Interviewer: What surface does this nanobody cover on its target, a phosducin domain-containing protein from land plants?

The target sequence is: MREATRVVRFGSVVPISGSDFVREVSQAPADVWVVVLLYKDGIQECGILLGCLEELARRYPATKFVKIISTDCIPNYPDRNLPTVLVYNNSAVKATYLGLHQFGLRKCTPEAVALALCQSDPVLT

The starting nanobody is: EVQLVESGGGLVQAGESLRLSCAASGSAFALSSVGWYRQPPGKQREGVAAIDPDDSITYAESVKGRFAISKANAKNTVYLQMNSLRPEDTAVYYCKVRFAFQHYWGQGTQVTVSS

Structure prediction before any mutation:
């Protein structure tokens, strides 16, 4: 259980640029979990995962979801690793997920993604 | 938080070799740009070698052909093989890991190359 003490919670997957990353992700409040999708347009698996993350963002508005073009986040990041999810809290990466298969071998669903994200940490509360 | 520990520095004579190692903590090593910088006496820190997440490698011109960078993702470790060492290679060598916009540095290991 955590207490909301400020403004409107989140609720969608927000696109950010490289110049926004530190402010929006690294410097998020210590009680906020941030889920970061690294993606590129035109990669079908990125679109599949984004759909799941948009649903989770609506269901769990206390968790911050953002998306960033992969190479804006990590220079020379290879497309073969996409989609990639990073989980941040307290200015630190807590988990990394490379590829859609990390969220289920048969079908990527919002439920499968939620299970994976919460395996070790209270990412969605 | 990533912590970096260098080892393998020391005193050697010109022409000899050393191998530096840097062990990293944390879950993001395989996705990181990893490499080595050095700070010669009285000079600013300079880049030596790096491996990017796509496995491309960059060397400073002054070390090409003599130094070789490598890594072992399973061990979260980056290495610098330094051959044909020269007195001008004398410096504190720092391991660096960059993950996204976060930059982590080791405390450094001294390399001294005497004539």
């Amino acid at each position: 259980m955590r207490e909301a003490t400020r403004v409107v919670r989140f609720g969608s997957v927000v696109p950010i640029s490289g110049s926004d990353f530190v402010r929006e992700v690294s410097q998020a409040p210590a009680d906020v979990w941030v889920v970061v999708l690294l993606y590129k347009d035109g990669i079908q698996e990125c679109g599949i995962l984004l759909g799941c993350l948009e649903e989770l963002a609506r269901r769990y508005p206390a968790t911050k979801f953002v998306k960033i073009i992969s190479t804006d986040c990590i220079p020379n990041y290879p497309d073969r690793n996409l989609p990639t999810v990073l989980v941040y809290n307290n200015s630190a990466v807590k988990a990394t997920y490379l590829g859609l298969h990390q969220f289920g071998l048969r079908k990527c669903t919002p439920e499968a993604v939620a299970l994976a994200l919460c395996q070790s940490d209270p990412v969605l509360t | 938080e990533v912590q970096l520990v260098e080892s393998g520095g020391g005193l050697v004579q010109a022409g000899e070799s050393l191998r530096l190692s840097c062990a990293a903590s944390g879950s993001a090593f395989a996705l990181s740009s990893v490499g080595w910088y050095r700070q010669p006496p009285g000079k600013q820190r300079e880049g030596v070698a790096a491996i990017d997440p796509d496995d491309s490698i960059t060397y400073a011109e002054s070390v090409k052909g003599r130094f070789a960078i490598s890594k072992a993702n399973a061990k979260n470790t980056v290495y610098l093989q330094m051959n044909s060492l020269r007195p001008e290679d004398t410096a504190v060598y720092y391991c660096k890991v960059r993950f996204a916009f976060q930059h982590y540095w080791g405390q450094g290991t001294q390399v001294t190359v005497s004539s």

Designer: It covers a largely nonpolar patch of helices, strands and a loop, with polar edges. All structures and binding outcomes here are computed predictions, not laboratory measurements. Numbering runs sequentially along each chain, without an antibody scheme.

Interviewer: Take F101H/Q102L, in the binder's CDR3. F101 packs against target G18, F21, V22 and C73, while Q102 hydrogen-bonds to the target's S91 backbone. Is predicted binding better or worse?

Designer: Worse, apparently. H101 hydrogen-bonds to the G18 backbone and keeps the packing except at C73. L102 trades its hydrogen bond for contact with target Y88. A more polar ring may suit this nonpolar site less, though either substitution could be responsible.

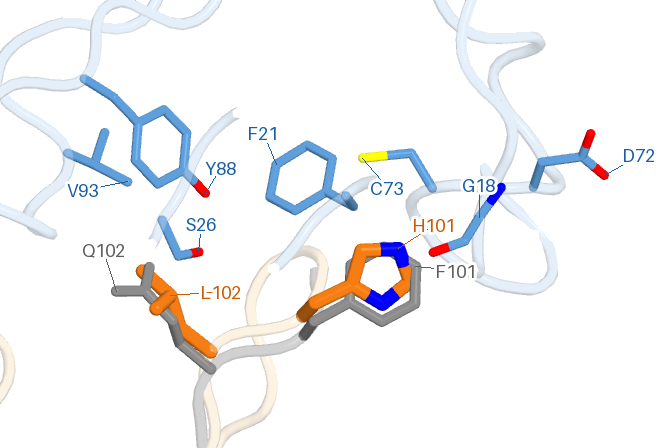
F101H/Q102L near target G18, F21 and Y88, with old side chains gray, new ones orange and target residues blue. Dashes in these pictures mark polar contacts in a single prediction; the text goes by what most predictions agree on, which may be fewer bonds.

Interviewer: Next is S27G/P53L/F101I. Besides F101's packing, S27 grazes the target's V93–T96 stretch and P53 skims its I74–R80 region. How does predicted affinity change?

Designer: It falls sharply, and no reliable binding pose emerges. Isoleucine may be a poor substitute for a flat ring, but two other loops change too.

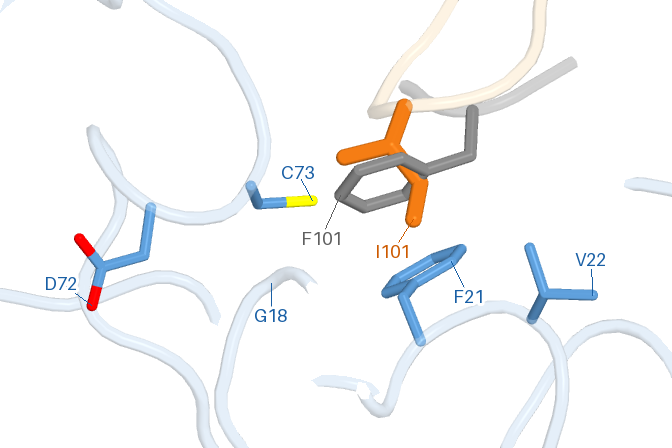
F101I beside target G18, F21, V22 and C73.

Interviewer: Rate S27Y/F99K/A100Y. S27 touches lightly, F99 packs against target I74, L86 and V93, and A100 brushes C73, I74 and Y88.

Designer: Very harmful, most likely, with the predicted placement uncertain. Lysine brings charge to a greasy patch, and the tyrosines may crowd it.

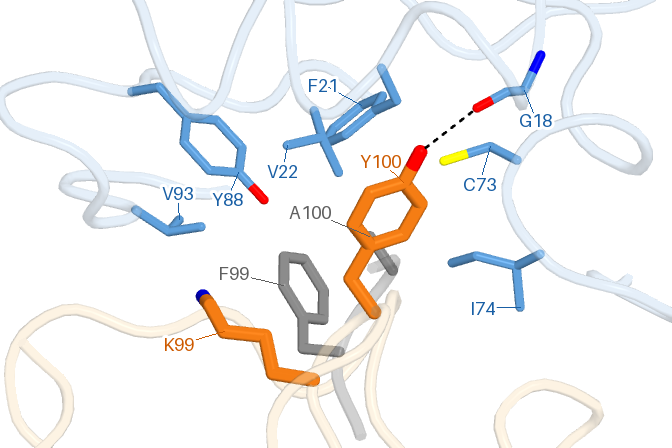
A100Y and F99K near target C73, I74, Y88 and V93.

Interviewer: With P53Y/F99L, replacing the lightly touching proline and the ring against target I74, L86 and V93, should binding be better or worse?

Designer: Worse, the prediction says. Y53 packs on I74 and Y77, while L99 retains only V93. The new packing may not compensate in this combination.

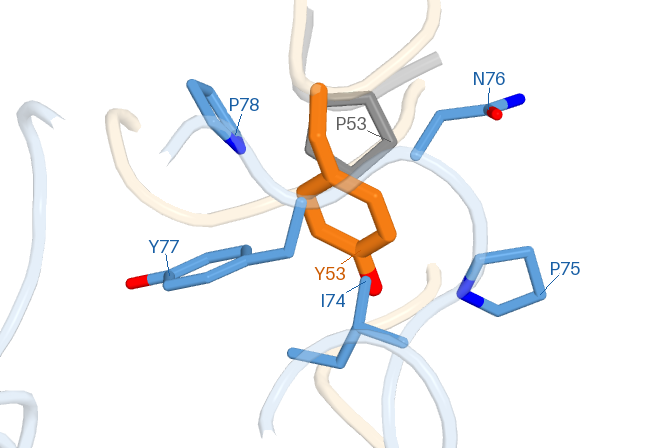
P53Y beside target I74, P75 and Y77.

Interviewer: In S27Y/A28E/R98K, S27 and A28 graze the target around T96, and R98 rests on its P75. What happens to predicted affinity?

Designer: It falls, and the complex has no dependable pose. Added bulk or charge beside the target strand might interfere. The starting design remains the current lead.

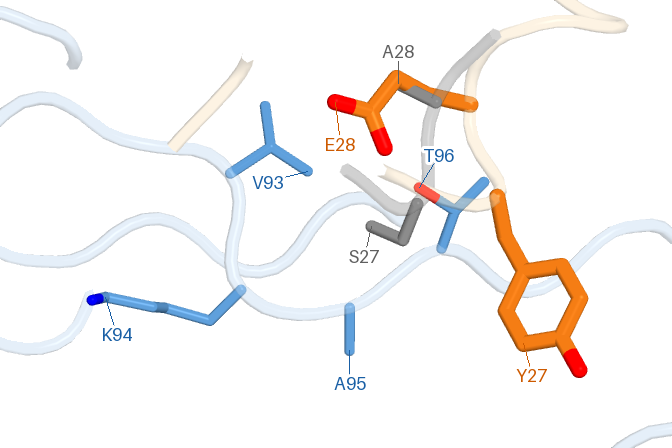
S27Y/A28E along target V93 to T96.

Interviewer: How do you rate P53K/F99T/A100Y? P53 and A100 make glancing contact, while F99 covers target I74, L86 and V93.

Designer: Strongly harmful, by prediction, with no convincing docked arrangement. Small, polar threonine could leave that patch uncovered, although its companions may also hurt.

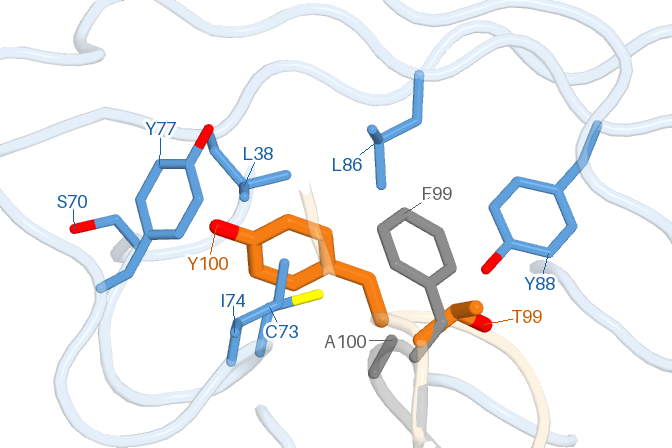
F99T and A100Y overlaid on the earlier pose, near target I74, L86 and Y88.

Interviewer: Consider D52N/R98K/H103D. D52 hydrogen-bonds to target N76, R98 leans on P75, and H103 has no stable contact. Better or worse?

Designer: Better in the model, so this mutant becomes the current lead. None of the new residues touches the target consistently, so their contacts don't explain the gain. The old ones are evidently dispensable here.

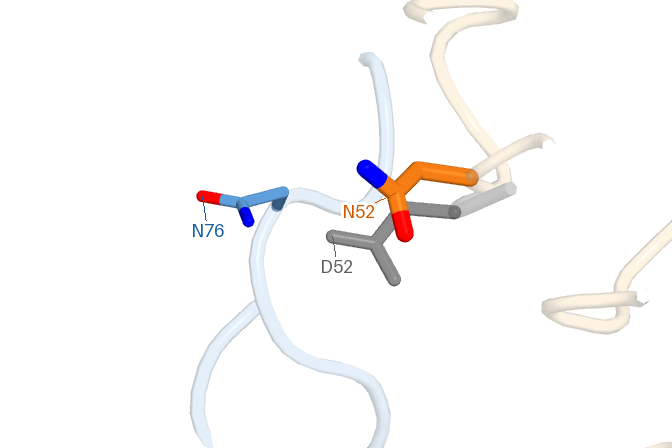
D52N beside target N76.

Interviewer: From that lead, A100G/F101H alters the alanine brushing target C73, I74 and Y88 and the ring against G18, F21, V22 and C73. Where does predicted affinity go?

Designer: Far down, without a trustworthy pose. Glycine may loosen CDR3 just as histidine makes it less hydrophobic.

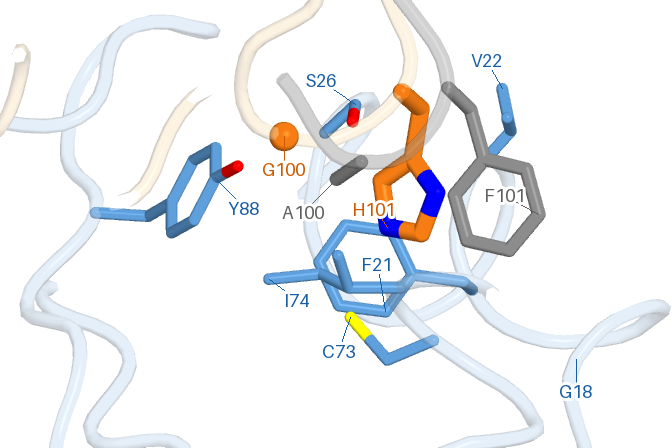
A100G/F101H overlaid on the earlier pose, near target F21, V22 and C73.

Interviewer: Rate N52D/F101G. N52 has no lasting contact, and F101 still lies against target G18, F21, V22 and C73.

Designer: Most likely very harmful: the model finds no firm placement. Glycine removes the entire side chain, a loss that restoring the original aspartate apparently cannot offset.

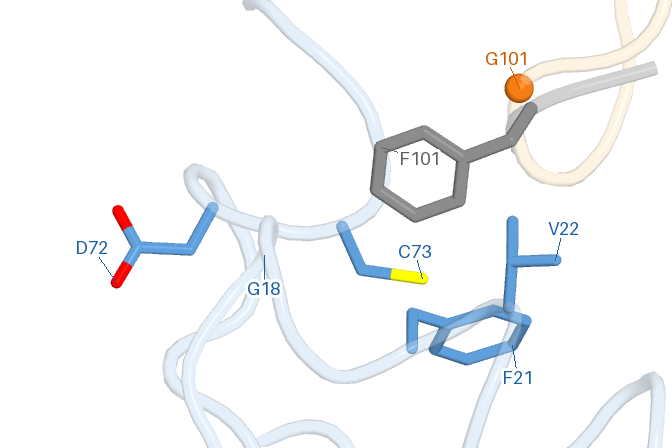
F101G overlaid on the earlier pose, near target G18, F21 and C73.

Interviewer: Then P53T/D54A/F101I. P53 now packs on target I74, D54 skims N76, P78 and R80, and F101 sits as before. Would it bind better or worse?

Designer: Much worse, as predicted. T53 packs on I74 and Y77 and hydrogen-bonds to the P75–Y77 backbone, while A54 stays peripheral. I101 loses V22 but makes a backbone hydrogen bond with C73. Binder A28 and K98 gain packing on V93 and P75, and S27 loses a backbone hydrogen bond to T96. The added contacts may simply not make up for the ring.

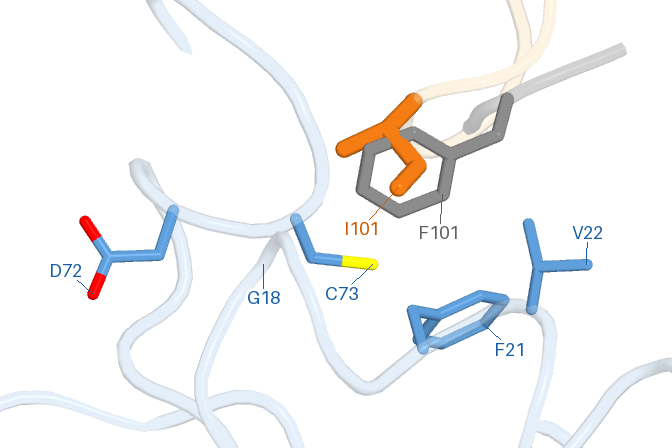
F101I among target G18, F21, V22 and C73.

Interviewer: P53K/F101A replaces the proline on target I74 and that same ring. Describe the change in predicted affinity.

Designer: It drops steeply, and the pose is unresolved. A methyl group probably cannot fill the ring's place, and lysine may sit badly against I74.

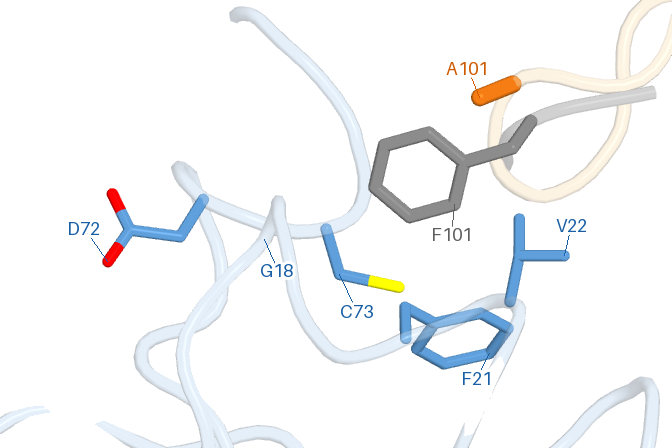
F101A overlaid on the earlier pose, near target F21, V22 and C73.

Interviewer: What is your rating of S27N/F99M/F101I? S27 makes a backbone hydrogen bond with target T96, and the phenylalanines pack around V93 and F21 respectively.

Designer: Severely harmful, in all likelihood, with no credible modelled pose. Both CDR3 replacements are hydrophobic, suggesting that shape matters too, though asparagine could contribute.

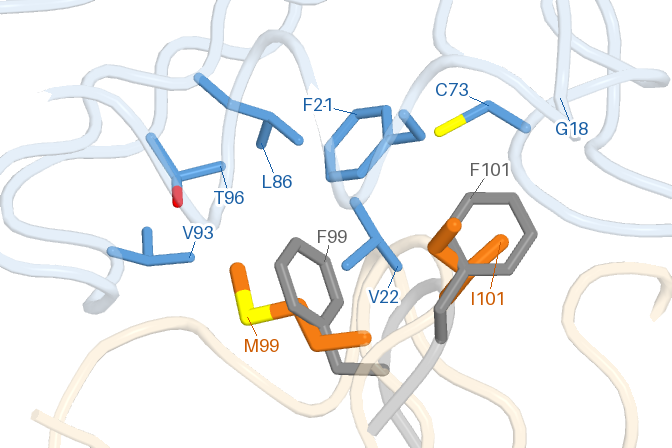
F99M and F101I near target F21, C73, L86 and V93.

Interviewer: A28I/A30P changes CDR1, where A28 grazes target V93 and T96 and A30 makes no regular contact. Should binding be better or worse?

Designer: Better, computationally, and it becomes the current lead. I28 packs on V93, and binder P53 gains contact with Y77. P30 has no steady contact but may stiffen the loop. Either substitution could be helping.

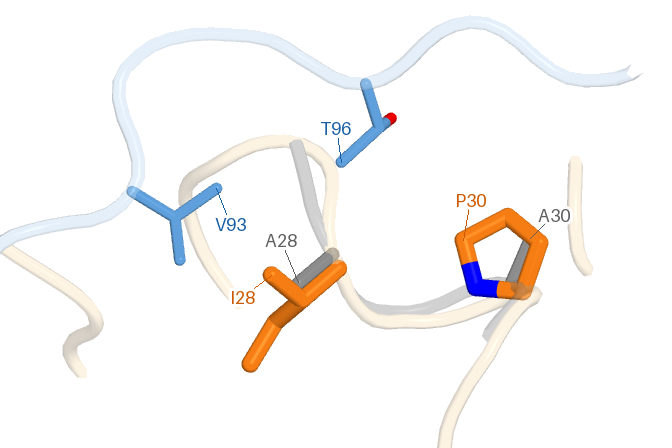
A28I/A30P near target V93 and T96.

Interviewer: Now S27Y/L31W/F99L. S27 packs and hydrogen-bonds at target T96, L31 lies on Y77, T96 and L98, and F99 on I74, L86 and V93. How does predicted affinity respond?

Designer: It falls a long way, leaving the placement in doubt. Two large rings may overcrowd CDR1, and tyrosine gives up serine's short reach to T96.

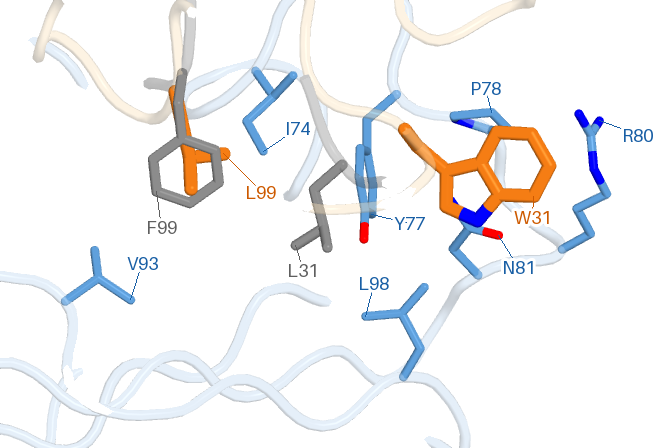
L31W and F99L near target I74, Y77, V93 and L98.

Interviewer: Rate L31V/S56T. L31 covers target Y77, T96 and L98, while S56 has no persistent contact.

Designer: Harmful, the prediction suggests. V31 keeps Y77 and L98 but loses T96, and T56 remains uninvolved. Binder P30 picks up L98, while F99 loses I74. The shorter side chain may shift the packing unfavorably in this setting.

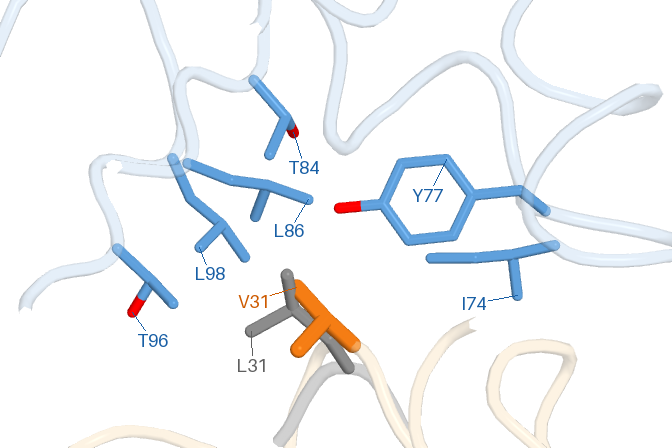
L31V near target Y77, T96 and L98.

Interviewer: In S27F/D54Y/F99W, S27 is bonded to target T96, D54 skims N76, P78 and R80, and F99 covers I74, L86 and V93. Better or worse?

Designer: Far worse in the model, which settles on no clear pose. Every side chain grows, perhaps beyond the room available.

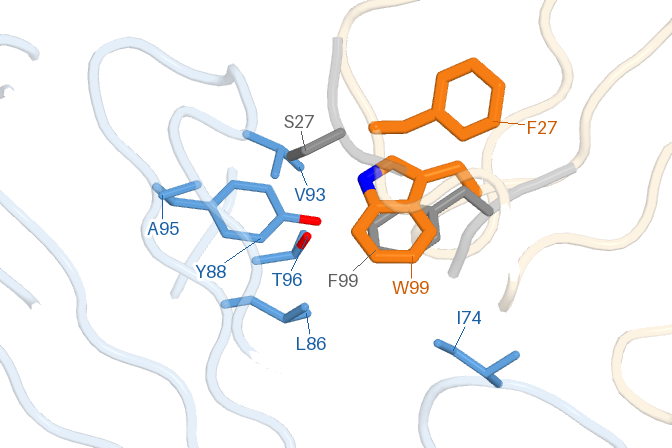
F99W and S27F overlaid on the earlier pose, near target L86, V93 and T96.

Interviewer: Take I57T/K98R/F101G. I57 and K98 lack stable contacts, while F101 meets target G18, F21, V22 and C73. What does predicted affinity do?

Designer: It plunges, with no reliable arrangement. Losing the ring is the likeliest cause, since the other two positions contribute little direct contact.

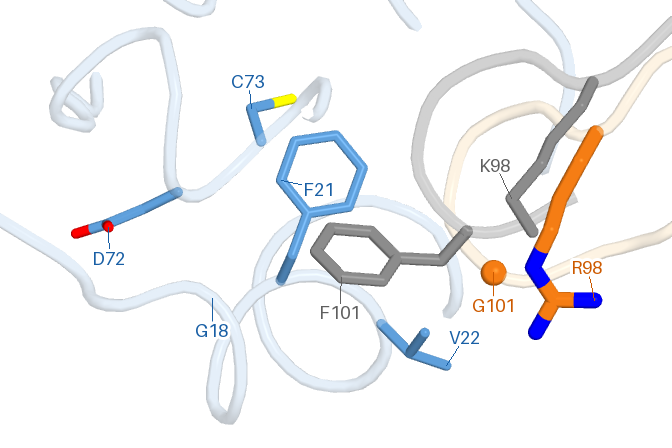
F101G and K98R overlaid on the earlier pose, with target G18, F21 and C73.

Interviewer: How do you rate L31V/F99L/Q102R? L31 rests on target Y77, T96 and L98, F99 on I74, L86 and V93, and Q102 no longer holds a steady contact.

Designer: Beneficial, most likely, making it the current lead. V31 packs on Y77, L86 and L98, L99 keeps V93, and R102 hydrogen-bonds to the S91 backbone. L31V and F99L each appear in poorer mutants, so context seems to matter. Valine may take over L86 as position 99 vacates it, or arginine's reach may drive the gain.

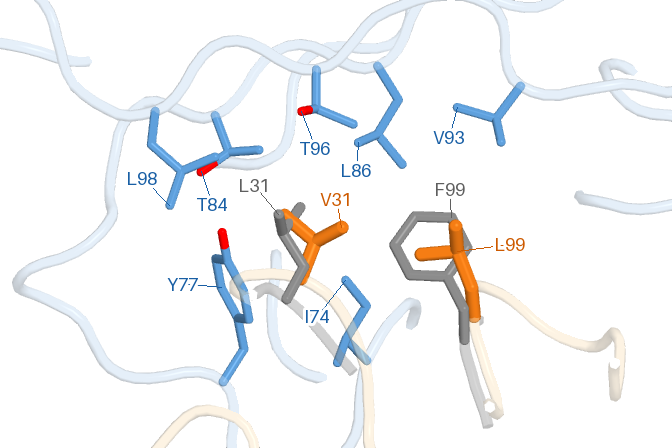
L31V and F99L near target Y77, L86, V93 and L98.

Interviewer: Which design is best overall?

Designer: That one, carrying A28I/A30P/L31V/D52N/R98K/F99L/Q102R/H103D. Its predicted binding is far better than the start's, and its modelled interface is confident.

Its sequence is: EVQLVESGGGLVQAGESLRLSCAASGSIFPVSSVGWYRQPPGKQREGVAAINPDDSITYAESVKGRFAISKANAKNTVYLQMNSLRPEDTAVYYCKVKLAFRDYWGQGTQVTVSS

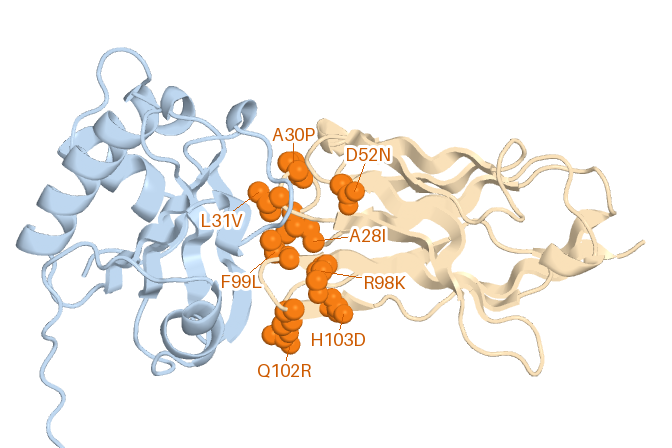
The final complex, with the target pale blue, the binder pale orange and side chains differing from the start as orange spheres.

Interviewer: What does this target want from a binder?

Designer: The predictions favor phenylalanine at binder position 101, against target G18, F21 and C73. Every mutant replacing it fares worse, although none changes it alone. They also favor compact nonpolar residues around it: A100 on target F21, L99 on V93, V31 on Y77, L86 and L98, P30 on L98, and P53 on Y77.

At the edges, they favor a small S27 with its backbone hydrogen bond to target T96, D54 against P78, an acidic D55 forming a salt bridge with R80, and a long R102 reaching the S91 backbone.

They disfavor combinations that put large rings at binder positions 27, 31 or 100, or polar side chains or tryptophan at 99. Extra hydrogen bonds alone do not ensure better predicted binding, and neighboring side chains are best judged together.